# Mutating a minibinder against a viral A-type inclusion protein

The target is the viral A-type inclusion protein from Flavobacteriaceae.

Target sequence: MKNKNMKPQVLLSVFIICFIFSCKEHQPKEAQEFNKKMEQTIAIHDQVMPKMSDINQLLNQLENQIDSTNRAQIESAMQKLQDSHESMMKWMKSFGDEFSKTEINQGIQTKNVDSLQLRLKALEKYNIEAKNLKKHISEAIENANALIEKES

Starting binder: MRRRRRRREERRFYSENFEAILEEAAKKVSEAIGSDADLNGNRYVRFLAEAILMTKSEEVLVE

All structures and effects on binding described here are computed, not measured.

## R4K/S35A/E50I

R4K/S35A/E50I is predicted to impair binding severely. In the starting binder, Arg4 pairs with target Glu63, Ser35 hydrogen-bonds to target Lys101, and Glu50 to target His45. Alanine and isoleucine cannot make those hydrogen bonds, but the mutant has no reliable pose to show which change matters.

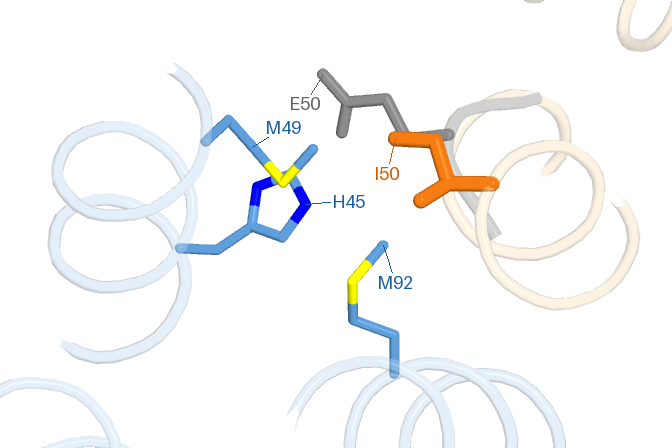
Binder E50I, with the old side chain gray, the new one orange, and target His45, Met49 and Met92 blue. The close-ups each come from a single predicted structure, whose polar contacts are dashed; the text follows the consensus of the predictions, so the two can differ.

## R8H/E50R/M54F

With R8H/E50R/M54F, the modelled interaction gets far weaker, leaving no convincing complex. Binder Arg8 normally pairs with target Glu63, while binder Met54 nestles among target Met49, Met52, His85, Met88, Met89 and Met92. A rigid ring may fit this methionine-rich patch poorly, and arginine one turn away could add crowding.

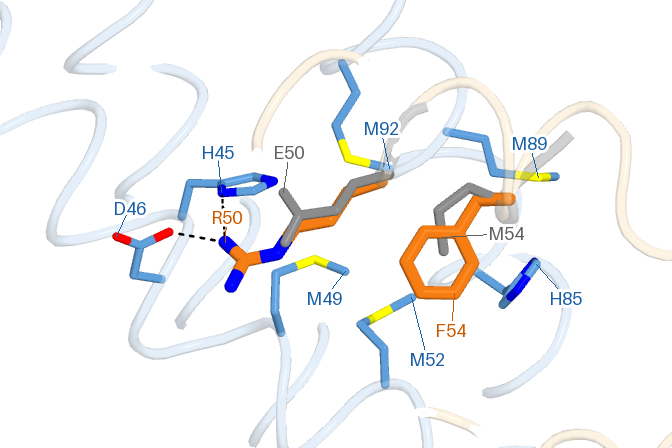
M54F and E50R, with target His45, Met49, Met52, His85, Met89 and Met92.

## R11N/F47R/E58R

R11N/F47R/E58R is expected to reduce affinity sharply, and the binder's placement becomes uncertain. Replacing its Phe47 would bring a charge against target Trp91, Met92 and Phe95, probably a costly mismatch. The binder also gives up Arg11, which pairs with target Glu63, and Glu58, which hydrogen-bonds to target His85.

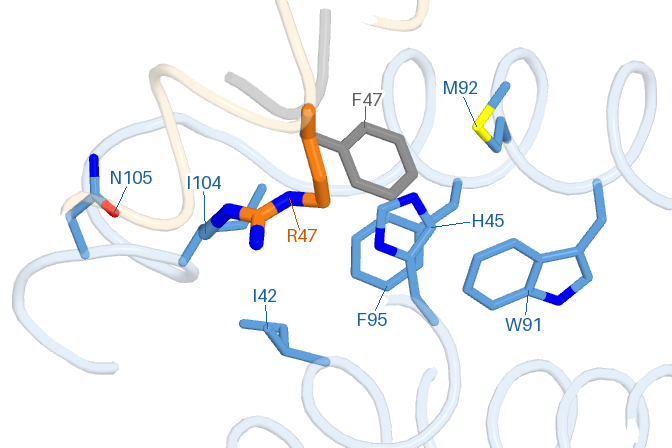
F47R, with target His45, Trp91, Met92 and Phe95.

## R8T/E50S/T55D

R8T/E50S/T55D is expected to hurt binding. Binder Asp55 gains a salt bridge to target Lys93, but Thr8 loses the one to target Glu63, and Ser50 drops the hydrogen bond to target His45. Elsewhere, binder Arg43, Phe47 and Ala51 lose contacts with target Glu39, Trp91 and Met92, respectively. The new ion pair apparently cannot compensate.

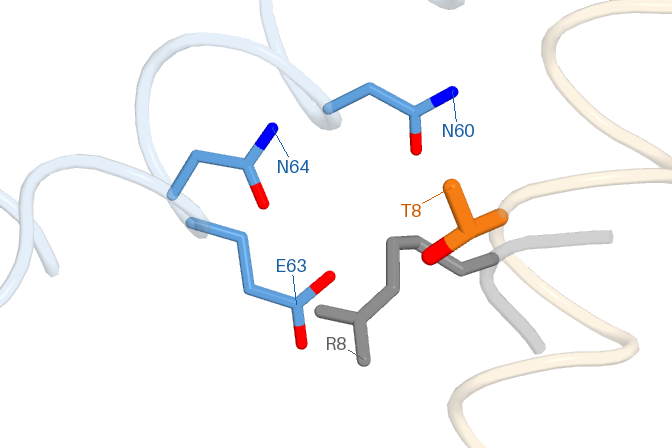
R8T, with target Asn60, Glu63 and Asn64.

## M54N/E58K

Predicted binding is greatly impaired by M54N/E58K, so the starting binder remains the working design. No dependable pose emerges. Short, polar asparagine probably cannot replace binder Met54 among the target's methionines, and any attraction between binder Lys58 and target Glu86 seems insufficient to offset that.

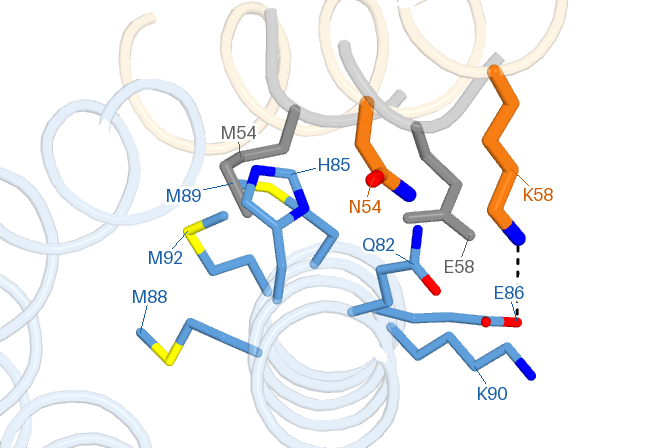
M54N and E58K, with target His85, Glu86, Met88, Met89 and Met92.

## F47L/E50G

F47L/E50G is predicted to improve binding, and this mutant becomes the working design. Binder Leu47 keeps target His45 and Phe95, trading Trp91, Met92 and Gly96 for Ile104. Binder Gly50 loses the hydrogen bond to target His45 and only grazes the surface.

On the binder's first helix, Ser15 gains a hydrogen bond to the backbone of target Ser53, and Phe18 reaches target Met52. Smaller side chains may let the helices settle differently, though neither mutation can be credited alone.

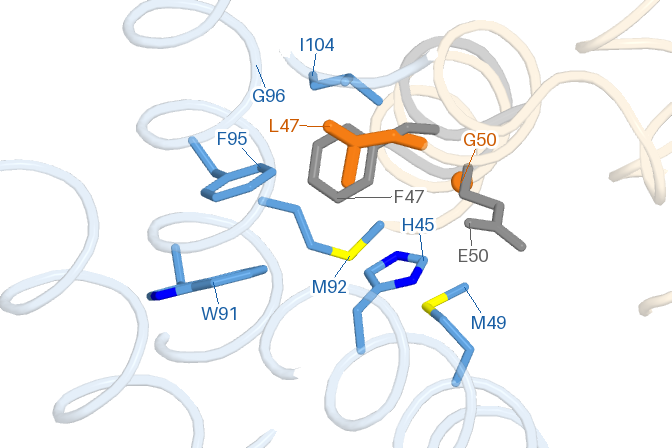
F47L and E50G, with target His45, Met49, Phe95 and Ile104.

## L47F/S57Q/E58Q

The modelled interaction weakens with L47F/S57Q/E58Q. Binder Phe47 regains target Trp91 but leaves Ile104, and binder Gln57 keeps the hydrogen bond to target His85 but loses that to Asn56. Binder Ser15 also releases target Ser53. These losses may outweigh any benefit from removing binder Glu58's charge beside target Glu86.

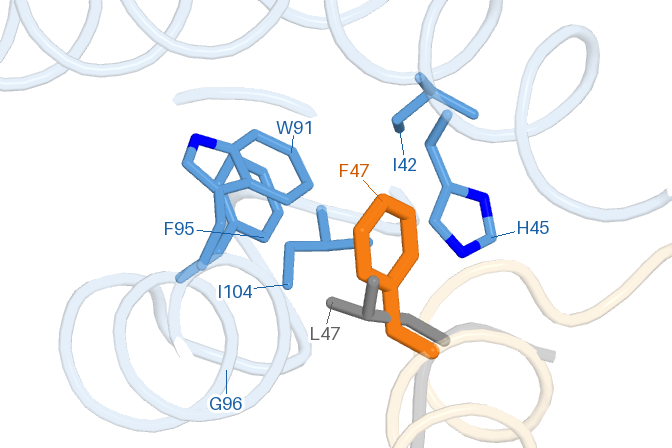
L47F, with target Ile42, His45, Trp91, Phe95 and Ile104.

## S35E/E58Q/L61I

S35E/E58Q/L61I is expected to enhance affinity, and all three mutations join the working design. In the binder's loop, Glu35 forms a salt bridge to target Lys101 where serine made a hydrogen bond. Binder Gln58 still hydrogen-bonds to target His85, without placing a like charge beside Glu86. Binder Ile61 retains target Leu59 and His85 and adds packing and a backbone hydrogen bond to Gln82. Each change plausibly contributes.

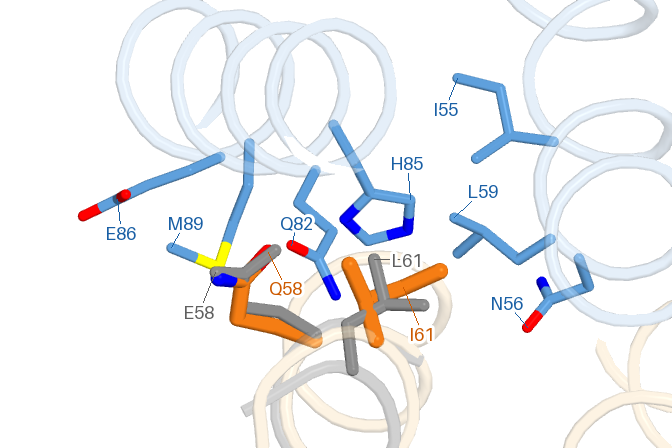
E58Q and L61I, with target Leu59, Gln82, His85, Glu86 and Met89.

## Y14R/F18L/E35R

Y14R/F18L/E35R is expected to hurt badly, and yields no trustworthy pose. Binder Arg35 would face target Lys101, probably turning attraction into repulsion. Leucine may also cover target Met49, Met52 and Ser53 less well than binder Phe18 does. Binder Tyr14 has little direct contact to lose.

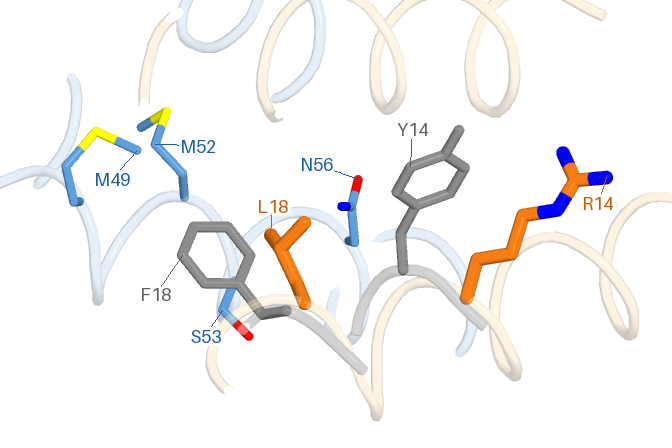
F18L and Y14R, with target Met49, Met52, Ser53 and Asn56.

## S15E/R43Y/R46V

For S15E/R43Y/R46V, predicted affinity falls steeply and the binding mode is unresolved. In the working design, Arg43 hydrogen-bonds to the target backbone at Ile104 and Asn105, Arg46 pairs with target Asp46, and Ser15 now only brushes the surface. Losing the arginines' reach and polar contacts is the likeliest explanation.

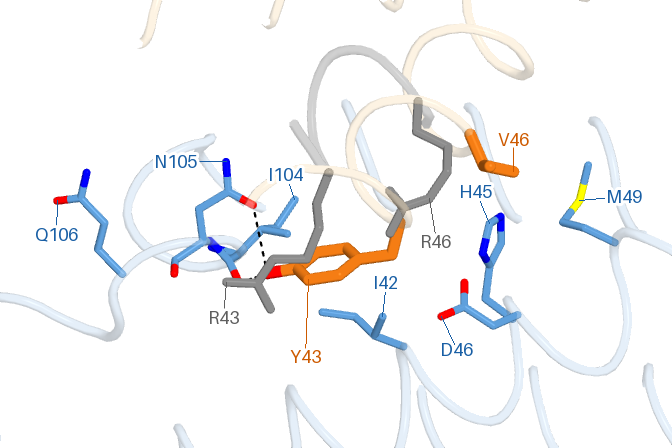
R43Y and R46V, with target Ile42, Asp46, Ile104 and Asn105.

## R11S/S57Y

R11S/S57Y makes the modelled interaction much weaker. Binder Ser11 loses arginine's salt bridge to target Glu63 and its packing along Asn56, Leu59 and Asn60. Binder Tyr57 lies against target Met52, Ser53 and Asn56, but forfeits serine's hydrogen bonds to Asn56 and His85. The added bulk seems a poor exchange for those polar contacts.

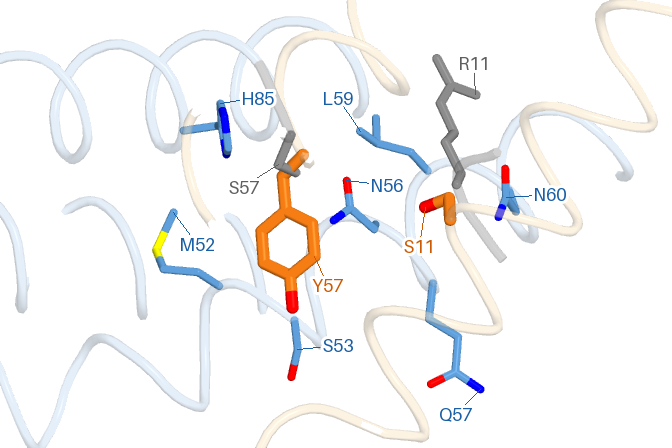
R11S and S57Y, with target Met52, Asn56, Leu59, Asn60 and His85.

## R11Q/Y14R/I61L

R11Q/Y14R/I61L is predicted to impair binding greatly. Binder Gln11 finds no stable partner, Arg14 meets target Gln57, and binder Leu61 touches target Asn56 instead of Leu59, Gln82 and His85. Even the binder's unchanged Arg8 loses target Asn60 and Glu63, suggesting that the whole binder shifts.

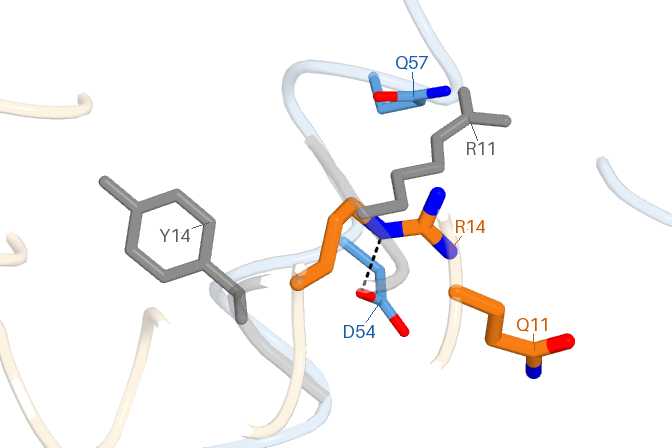
R11Q and Y14R, with target Asp54 and Gln57 and the old binder superimposed on the new pose.

## R12L/R43S/R46M

R12L/R43S/R46M brings a large drop in expected affinity, with no well-defined complex. Binder Arg12 is peripheral, so suspicion falls on the other two positions. Serine is probably too short to reach the target's Ile104–Asn105 backbone, and methionine cannot form a salt bridge with target Asp46.

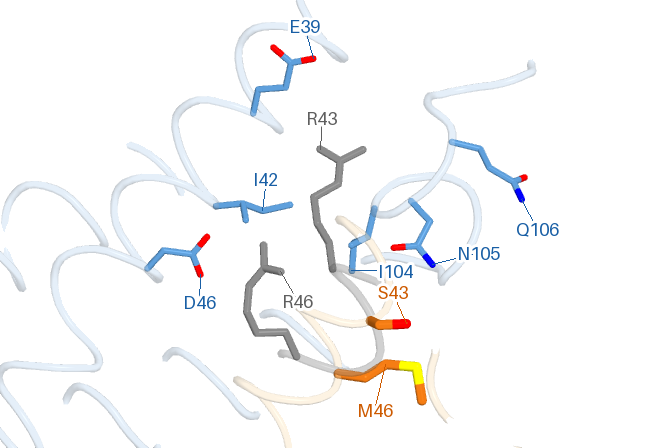
R43S and R46M overlaid on the working design's pose, with target Ile42, Asp46, Ile104 and Asn105.

## R8Y/Y44K

R8Y/Y44K leaves predicted binding essentially unchanged and is not carried forward. Binder Tyr8 keeps its contacts with target Asn60 but loses Glu63 and Asn64. Binder Lys44 gives up target Ser100, retains Lys101, Ile104 and Asn105, and adds hydrogen bonds to the target backbone at Gly96 and Phe99. Gains and losses may cancel.

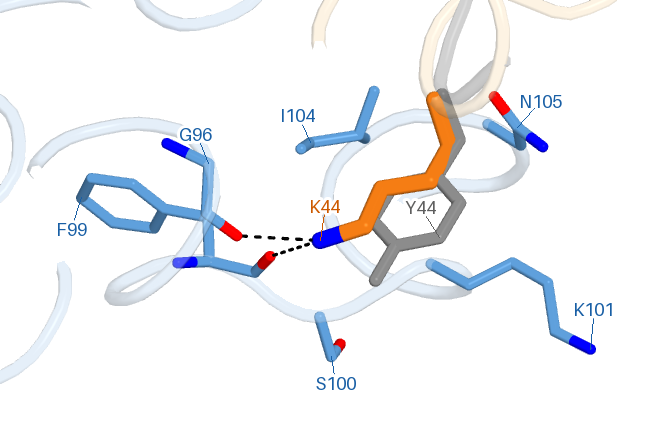
Y44K, with target Gly96, Phe99, Lys101, Ile104 and Asn105.

## R12Y/R43Y/M54Q

With R12Y/R43Y/M54Q, the modelled interaction is far weaker and the binder cannot be placed reliably. Besides changing the peripheral Arg12, it loses Arg43, which grips the target backbone, and puts polar Gln54 against the target's methionines. Either of the latter changes could explain the result.

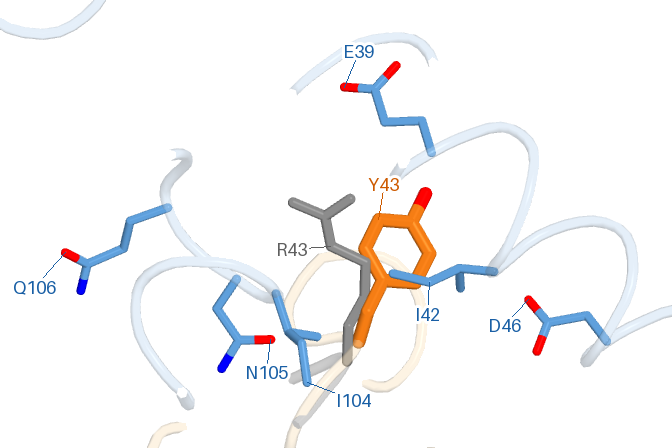
R43Y, with target Ile42, Ile104 and Asn105.

## E35D/R46F

E35D/R46F is expected to reduce affinity drastically, and gives no credible pose. Binder Asp35 keeps its charge but has less reach toward target Lys101, while binder Phe46 cannot replace the salt bridge to target Asp46. That lost pair is a plausible cause, although the shorter acid may contribute.

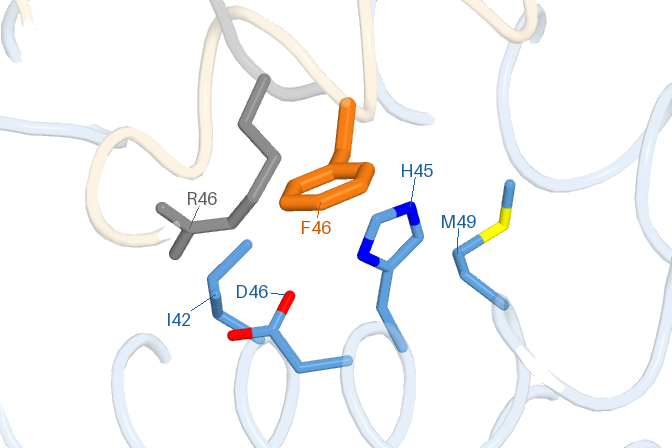
R46F, with target Ile42, His45, Asp46 and Met49.

## S35E/F47L/E50G/E58Q/L61I together

The best design combines F47L/E50G with S35E/E58Q/L61I. It is predicted to bind far better than the starting binder, with a confidently modelled interface.

Final binder: MRRRRRRREERRFYSENFEAILEEAAKKVSEAIGEDADLNGNRYVRLLAGAILMTKSQEVIVE

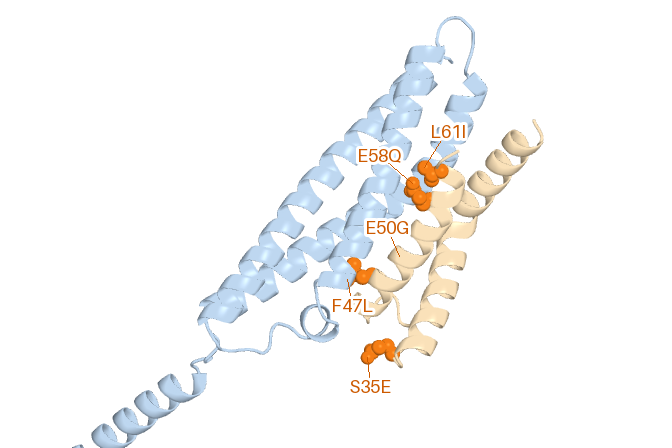
The final complex, with the target pale blue, the binder pale orange and side chains that differ from the start as orange spheres.

## What this target wants from a binder

Every mutant carries several mutations, so preferences at single positions are inferences. At the centre of the interface, the predictions favor hydrophobic binder side chains: flexible Met54 in the target's methionine cluster, Phe18 over target Met49 and Met52, and Leu47 against target Phe95 and Ile104, accompanied by tiny Gly50 on the binder.

Around that centre, they favor complementary charges and hydrogen bonds. Binder Arg43 holds the target's Ile104–Asn105 backbone, while binder Arg46, Glu35 and Arg11 pair with target Asp46, Lys101 and Glu63, respectively. Binder Arg7 and Arg8 also reach target Glu63, although binder positions 8 and 44 tolerate at least one joint replacement. Near target His85, the preferred binder residues are small, polar Ser57, neutral Gln58 and branched Ile61.

The predictions argue against polar or aromatic replacements for binder Met54, positive charge at 35, 47, 50 or 58, extra bulk at 57, and removing the arginines at 11, 43 and 46.